# A nanobody against an AsnC/Lrp ligand-binding domain

The target was an AsnC/Lrp-type ligand-binding domain protein, annotated as a transcription regulator, from a Candidatus Bathyarchaeota archaeon. The site ran from a helix (Y19, A20, D21, V23, A24) through a loop (L25, S26, V28) into a strand (T29, E30, A31, H32). All structures and binding outcomes here came from computational prediction, and none was measured.

Target sequence: MASAFVVIKVENREVEKVYADLVALSEVTEAHVIDGIYEVFLLVSTETMSAIEELVQKQIEQIEGVISTLTLIILDPDSKSTSEEIPLATAI

Starting nanobody, numbered sequentially along its 113 residues: DVQLVESGGGLVQPGGSLRLSCAASESNLSIYNMAWYRQGPGEQRELVAVIFIGGATNYADSVKGRFTISRDNAKNMVYLLMSNLRPEDTAVYYCNRGSRSPWGQGTQVTVSS

Co-folded model of the target and the binder:
Amino acid sequence: MASAFVVIKVENREVEKVYADLVALSEVTEAHVIDGIYEVFLLVSTETMSAIEELVQKQIEQIEGVISTLTLIILDPDSKSTSEEIPLATAI
Amino acid sequence: DVQLVESGGGLVQPGGSLRLSCAASESNLSIYNMAWYRQGPGEQRELVAVIFIGGATNYADSVKGRFTISRDNAKNMVYLLMSNLRPEDTAVYYCNRGSRSPWGQGTQVTVSS
């Protein structure tokens, strides 16, 4: 299980539309319209970190009205190298 | 495709309450973020409330503190509890999974004296 914050810069007047498209993604576990350099704040959760990258590149950034994104990977402070080992022959 | 059916609308006086229900015939709603939308006379459909898979919620400013979205995964239902209703809440209400499903017929809410 991997998590990230994703902040999204949105074209003027497109925030409500983009927000609605974002909440349709099942990997989005929380979403807020915010006031700042970015217009939408997401919390996302996926099975793997590479799935976060795919979600952002292949789905979020493809939404009409999204200008750019910034992804901040959430690290578990107790996470050690012994967790989430993926054997070569295993697909996740 | 997910077929969503809205119910629970009606005529109510200002200050009244209603609970809307959203049901699906062939899909488990618990694996989707679910939302309520509304469309007033001559207006575009607008997002009212969302409930995320993990239980987090968010609301349009116009309904914060008055409306509560919830779900019951055992019954495969999503609800919108509307309190302290105002004439401007008059609309057809729809549920959807972020506009990913075909829109249903909706349920009419009319707030008038």
């Amino acid at each position: 299980m991997a998590s990230a914050f994703v902040v999204i810069k949105v074209e003027n007047r497109e925030v409500e539309k983009v927000y609605a498209d974002l909440v349709a993604l099942s990997e989005v576990t929380e979403a807020h319209v915010i006031d700042g350099i970015y217009e939408v704040f997401l919390l996302v959760s996926t099975e793997t970190m590479s799935a976060i990258e795919e979600l952002v590149q292949k789905q979020i950034e493809q939404i009409e009205g999204v200008i750019s994104t910034l992804t901040l990977i959430i690290l578990d402070p107790d996470s050690k190298s012994t967790s989430e080992e993926i054997p070569l022959a295993t697909a996740i | 495709d997910v077929q969503l059916v809205e119910s629970g609308g009606g005529l109510v006086q200002p200050g009244g309450s209603l609970r809307l229900s959203c049901a699906a015939s062939e899909s488990n709603l618990s694996i989707y973020n679910m939302a309520w939308y509304r469309q007033g006379p001559g207006e575009q459909r607008e997002l009212v409330a969302v409930i995320f898979i993990g239980g987090a919620t968010n609301y349009a400013d116009s309904v914060k503190g008055r409306f509560t979205i919830s779900r019951d995964n055992a019954k495969n239902m999503v609800y919108l509890l509307m309190s302290n209703l105002r004439p401007e809440d008059t609309a057809v209400y729809y549920c959807n999974r972020g506009s990913r499903s075909p829109w249903g017929q909706g349920t009419q809410v009319t707030v008038s004296s």

In the starting model, the nanobody's N33, in CDR1, hydrogen-bonded to the target backbone at V23, L25 and V28. From CDR2, F52 lay across target V23 and V28 through A31, while V50 met V23, I53 met S26 and A56 met E30. Nanobody N58 hydrogen-bonded to target Y19 and the backbone of A31. Framework L47 rested against target Y19, and R100 of CDR3 against A24.

Each step tested one nanobody mutation on the incumbent, the best design up to that point.

## The rim of the interface

The first step, R100S, removed the long CDR3 side chain that leaned on target A24. The predicted effect was neutral, and the starting design remained the incumbent. Serine made no lasting contact with the target, which suggested that the arginine's touch on A24 had been worth little.

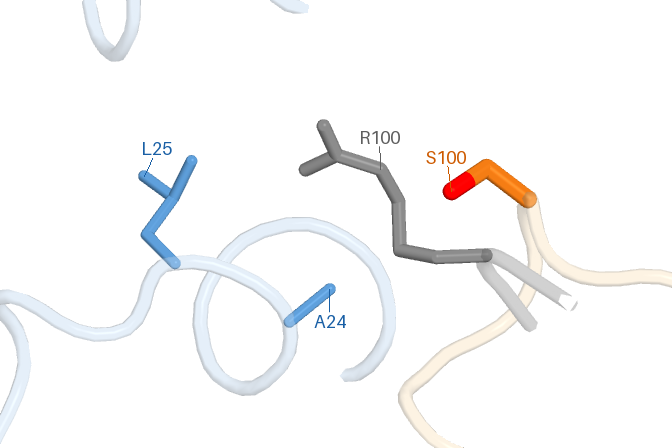
R100S near target A24 and L25, with the old side chain in gray, the new one in orange and target residues in blue. Each close-up shows one of several predicted models, with close polar atoms joined by dashes; the text goes by what most predictions agree on, which may be fewer bonds.

In CDR1, I31S replaced an isoleucine that only grazed target S26. This design ranked higher and became the incumbent. Serine grazed S26 too, so the contacts did not explain the gain. A polar side chain may simply have suited a position where a hydrophobic one had little to bury itself against.

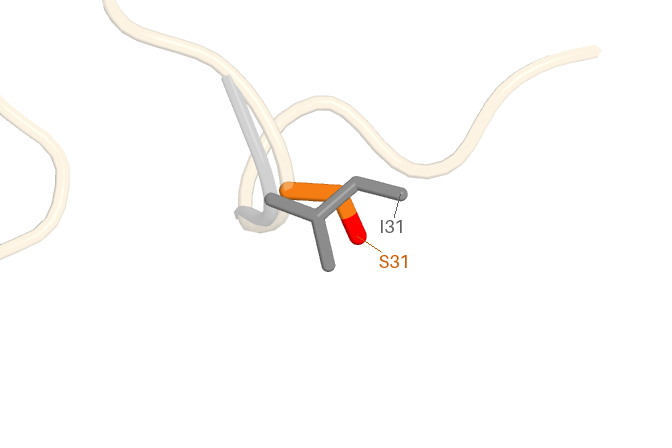
I31S, with no target residue close enough to be drawn.

Next came G54P, at a CDR2 glycine with no regular contact with the target. The mutation was predicted to strengthen binding and was carried forward. The proline ring settled against target T29, and nanobody L47 picked up a contact with A20. Proline also restricts the backbone far more than glycine, so it may have both added packing and held CDR2 in a useful shape.

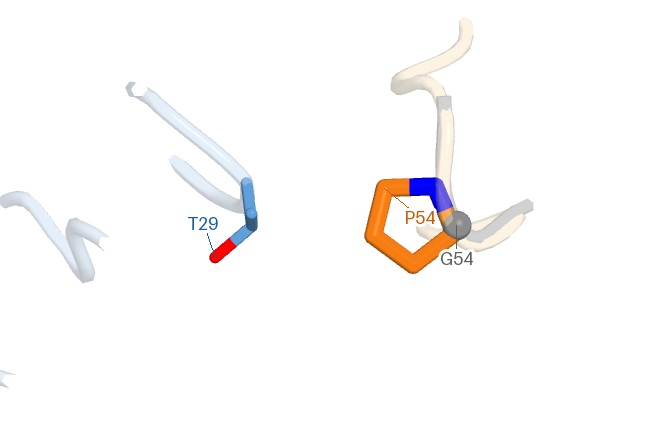
G54P beside target T29.

S31D then put a negative charge on the CDR1 position that skimmed target S26. It scored level with the incumbent, so serine stayed. Aspartate was just as marginally engaged with S26, and nanobody L47 lost its contact with A20. Position 31 appeared to accept either small polar residue.

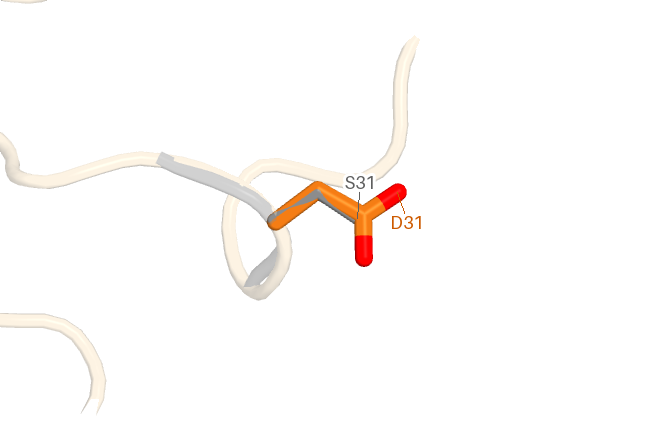
S31D, with the old binder laid onto the new pose and no target residue near enough to show.

R100S was tried again, now alongside S31 and P54, with the arginine still resting on target A24. Predicted binding was essentially unchanged, and R100 was kept. Serine again sat clear of the target, and nanobody E46 came close to target E16, a pairing of like charges. The A24 contact looked dispensable in this background too.

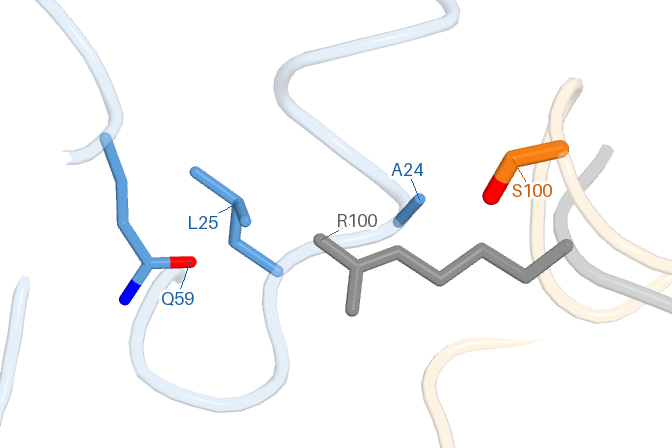
R100S with target A24, L25 and Q59.

## Facing the strand and the helix

A56M lengthened a CDR2 side chain that lay against E30 on the target strand. The design ranked lower and was dropped. Methionine kept the E30 contact and reached H32 as well, so touching more of the target was not enough. A flexible hydrophobic chain was perhaps a poor partner for these polar residues.

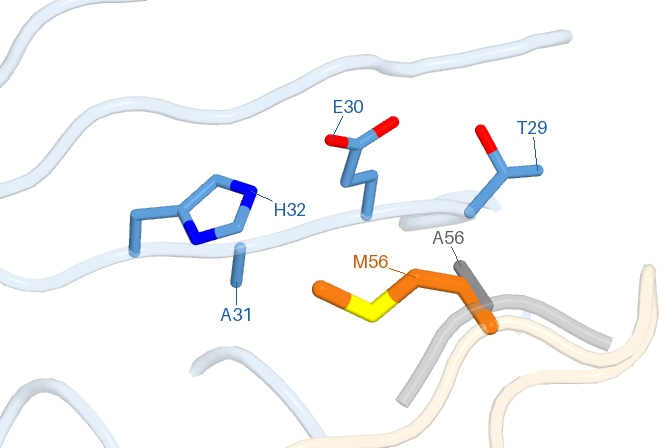
A56M along target T29, E30, A31 and H32.

G98W placed the largest side chain on a CDR3 glycine that lightly brushed A20, V23 and A24 of the target helix. The predicted effect was strongly negative. No reliable binding mode emerged, so there were no new contacts to interpret. With the helix already so near the glycine, there was probably no room for an indole ring.

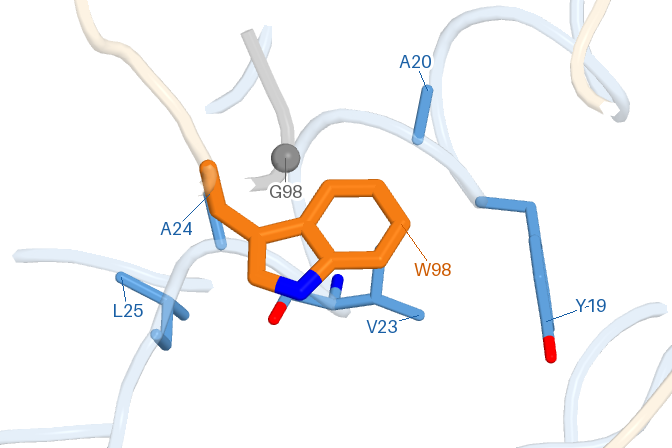
G98W laid onto the earlier design's pose, with target Y19, A20, V23, A24 and L25.

G98Y offered the same stretch of helix a smaller aromatic ring with a polar tip. It scored far below the incumbent, and again the nanobody could not be placed with confidence. The likely obstacle was bulk, which a hydroxyl would do nothing to relieve. Glycine was retained.

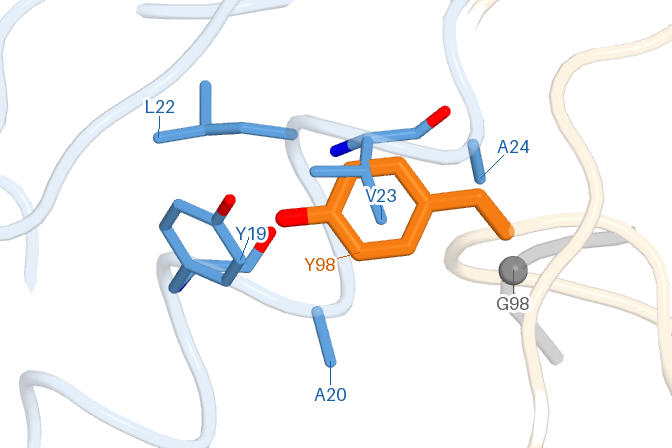
G98Y laid onto the earlier design's pose, with target Y19, A20, L22, V23 and A24.

Back in CDR2, P54S exchanged the ring lying against target T29 for a small hydroxyl side chain. This variant was predicted to bind much more weakly and was discarded. Serine formed a hydrogen bond to the T29 backbone, while nanobody R100 came away from A24. Since proline had outranked both glycine and serine, its rigidity or its packing seemed to matter more than a hydrogen bond here.

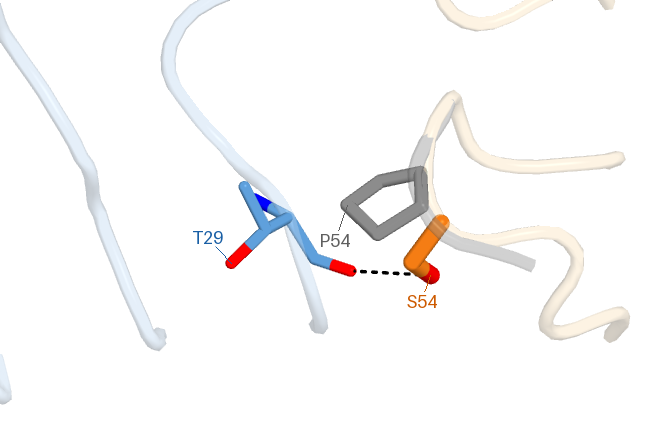
P54S next to target T29.

R100F swapped the arginine on target A24 for an aromatic residue. The design ranked far lower, and arginine stayed. Phenylalanine found no stable contact, but neither had serine, which cost nothing, so the lost contact could not account for the drop. One possibility was that a rigid hydrophobic ring was unwelcome at this edge, or disturbed the shape of CDR3.

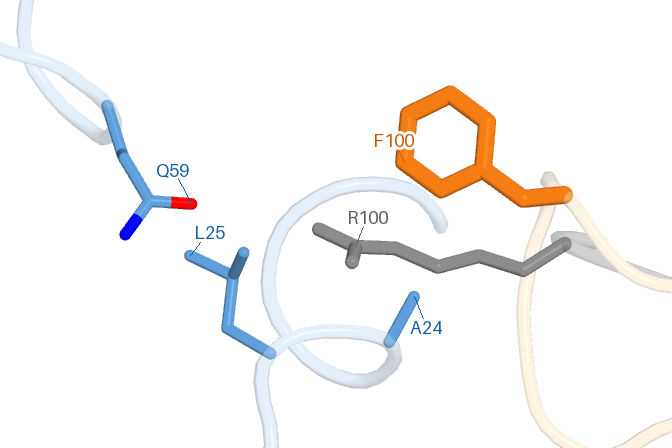
R100F with target A24, L25 and Q59.

N58I replaced the CDR2 amide that hydrogen-bonded to target Y19 and the A31 backbone with a hydrocarbon of similar size. It was predicted to weaken binding greatly and was not kept. Isoleucine lay against target H32, and the hydrogen bonds were gone. Asparagine had linked the helix and the strand through polar groups, a job that nonpolar packing apparently could not take over.

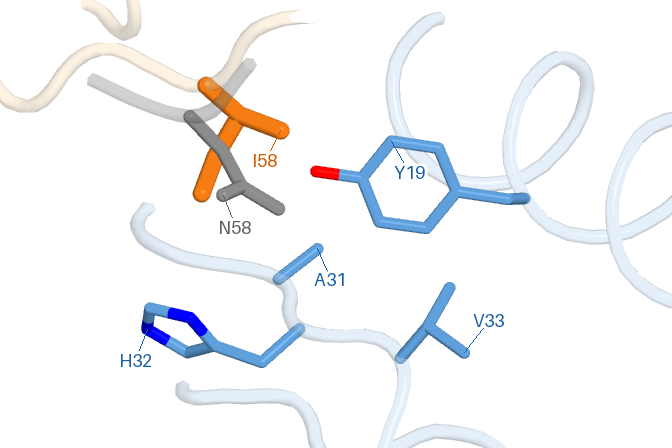
N58I among target Y19, A31, H32 and V33.

## CDR2 against the target loop

I53L was a conservative mutation of the residue resting on target S26. It scored below the incumbent, which stood. Leucine still touched S26, so the contacts alone gave no explanation. Isoleucine branches closer to the backbone, and that shape may have fitted the loop better or steadied CDR2.

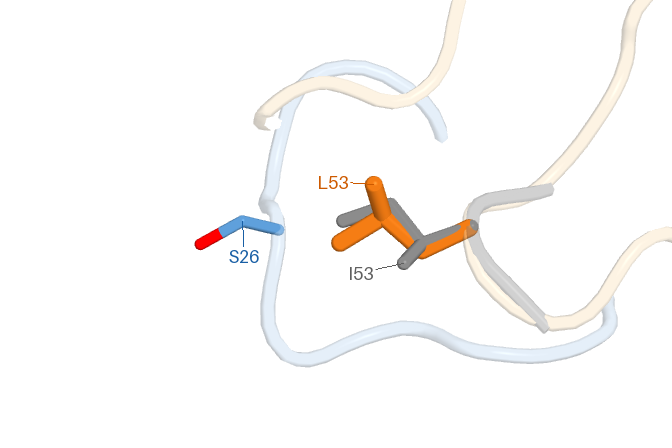
I53L at target S26.

I53D made the same neighbor of S26 short and charged. Here the predicted effect was negative and large, and isoleucine was retained. Aspartate no longer held on to the target, and nanobody L47 lost A20. Together with the leucine result, this suggested a need for nonpolar bulk at position 53, with a further preference for isoleucine's shape.

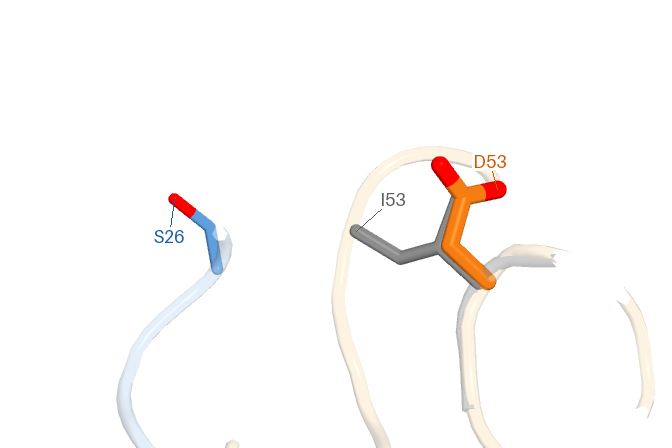
I53D near target S26.

## CDR3 and the helix

G98R tested a long, flexible, charged side chain where glycine skirted target A20, V23 and A24. It ranked far below the incumbent and was dropped. The arginine only brushed A24. Nanobody S99 gained a contact with A20, but A56 left E30 and R100 left A24, as though the binder had shifted to make room. All three large substitutions pointed to a shortage of space at position 98.

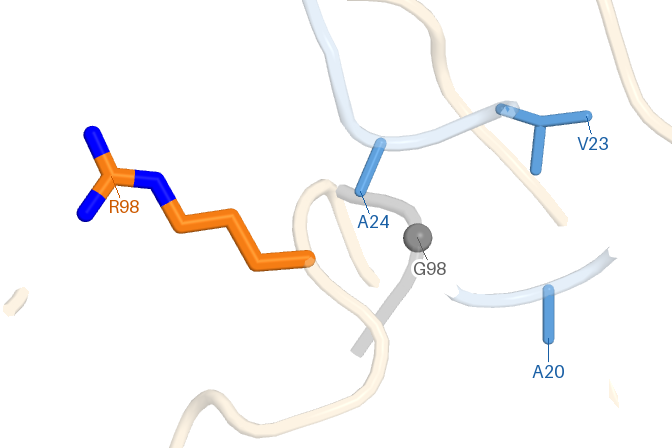
G98R facing target A20, V23 and A24.

One residue along, S99P replaced a serine in glancing contact with target D21. The design was predicted to bind more tightly and became the incumbent. Proline nestled against target A20 and D21, and nanobody R100 traded its A24 contact for a salt bridge with D21. The ring probably supplied close packing against the helix while stiffening CDR3, though this step could not separate those effects from the salt bridge.

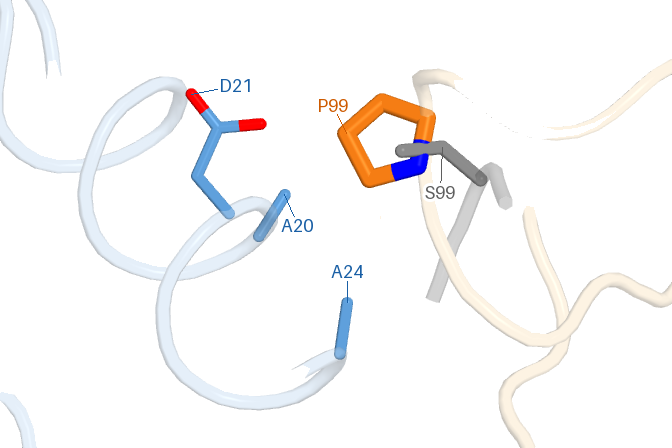
S99P with target A20, D21 and A24.

## Polar and charged positions across the site

A56E introduced an acid where the CDR2 alanine touched target E30. It ranked about even with the incumbent, so alanine stayed. Glutamate lay against E30, bringing like charges together with no evident net cost. Because methionine had done worse, length alone seemed not to be the problem at position 56. A polar tip able to face the solvent may have been easier to accommodate.

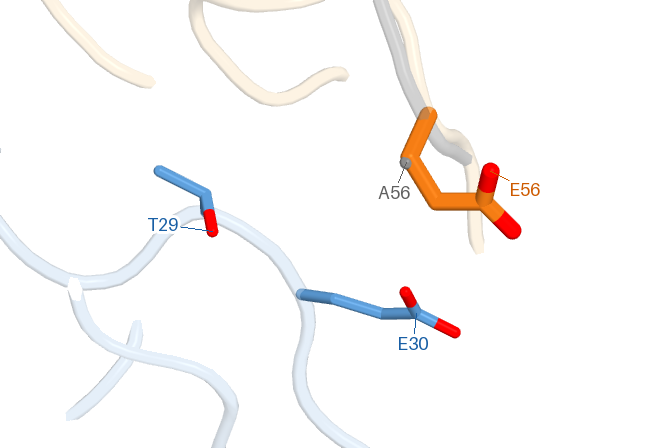
A56E beside target T29 and E30.

N33M replaced the CDR1 asparagine that hydrogen-bonded to the backbone of target V23, L25 and V28. The mutation was predicted to weaken binding severely and was discarded. The model gave no trustworthy arrangement of the complex. Methionine is longer and cannot reproduce an amide's hydrogen bonding, so it probably removed an anchor where the target helix turns into the loop.

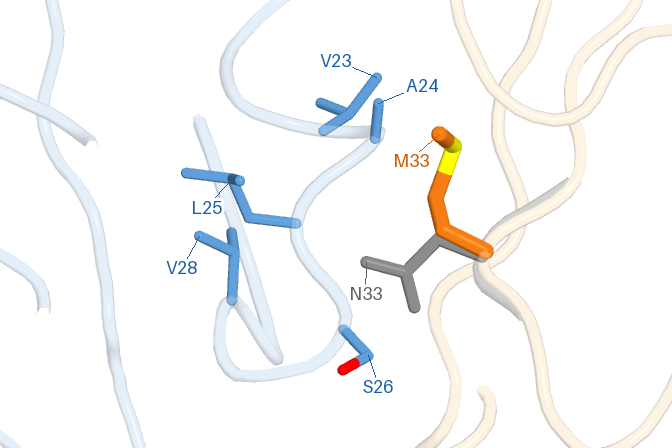
N33M laid onto the earlier design's pose, with target V23, A24, L25, S26 and V28.

R100K kept the positive charge of the residue now forming a salt bridge with target D21. The predicted effect was negligible, and the incumbent held. Lysine made only fleeting contact with D21, and the salt bridge was lost. That hinted that the gain from S99P had owed more to the proline itself than to the repositioned arginine.

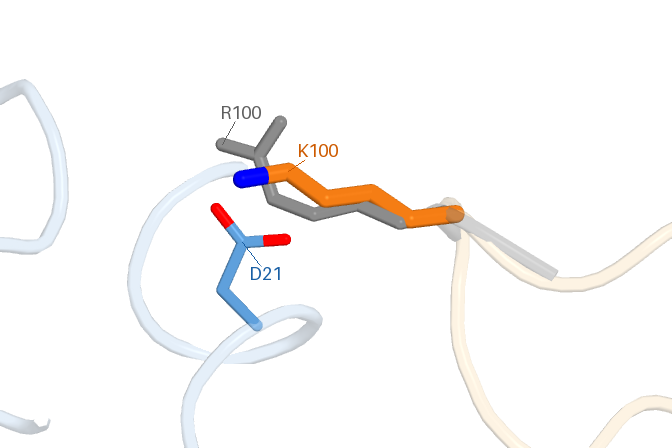
R100K near target D21.

## What this target wants from a binder

The best design carried I31S, G54P and S99P. It ranked far above the starting nanobody, and its interface was predicted with confidence.

Final sequence: DVQLVESGGGLVQPGGSLRLSCAASESNLSSYNMAWYRQGPGEQRELVAVIFIPGATNYADSVKGRFTISRDNAKNMVYLLMSNLRPEDTAVYYCNRGPRSPWGQGTQVTVSS

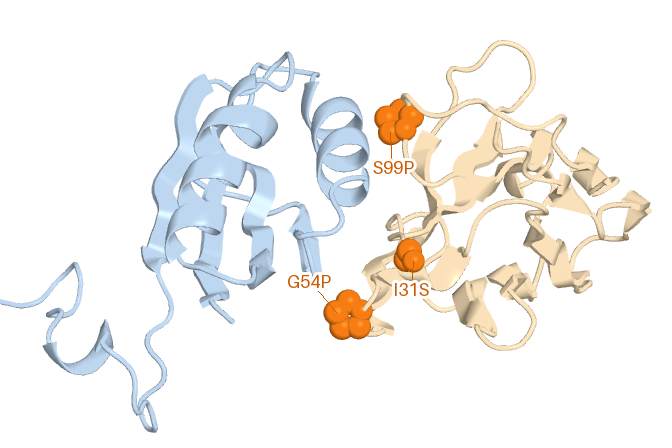
The final complex, with the target in pale blue, the nanobody in pale orange and the side chains that differ from the start as orange spheres.

The predictions favored keeping the nanobody's hydrogen-bonding asparagines: N33 for the backbone of target V23, L25 and V28, and N58 for Y19 and the A31 backbone. A hydrophobic replacement was very costly at each. Nanobody L47, V50 and F52 supplied nonpolar packing against the helix, loop and strand, but they were never mutated, so their importance was inferred from contacts alone.

Around that core, the predictions favored compact, conformationally restricted side chains: isoleucine at 53 against target S26, proline at 54 against T29, and proline at 99 against A20 and D21. Position 98 did best as glycine, leaving room for the helix, although small substitutes went untested.

At the rim, the predictions favored small polar residues at 31 and tolerated alanine or glutamate at 56. Serine or lysine could stand in for arginine at 100 in the backgrounds tested. They disfavored bulk at 98, aspartate or leucine at 53, serine at 54, and large hydrophobic residues at 31, 56 and 100. An extra contact or hydrogen bond did not by itself mean tighter predicted binding.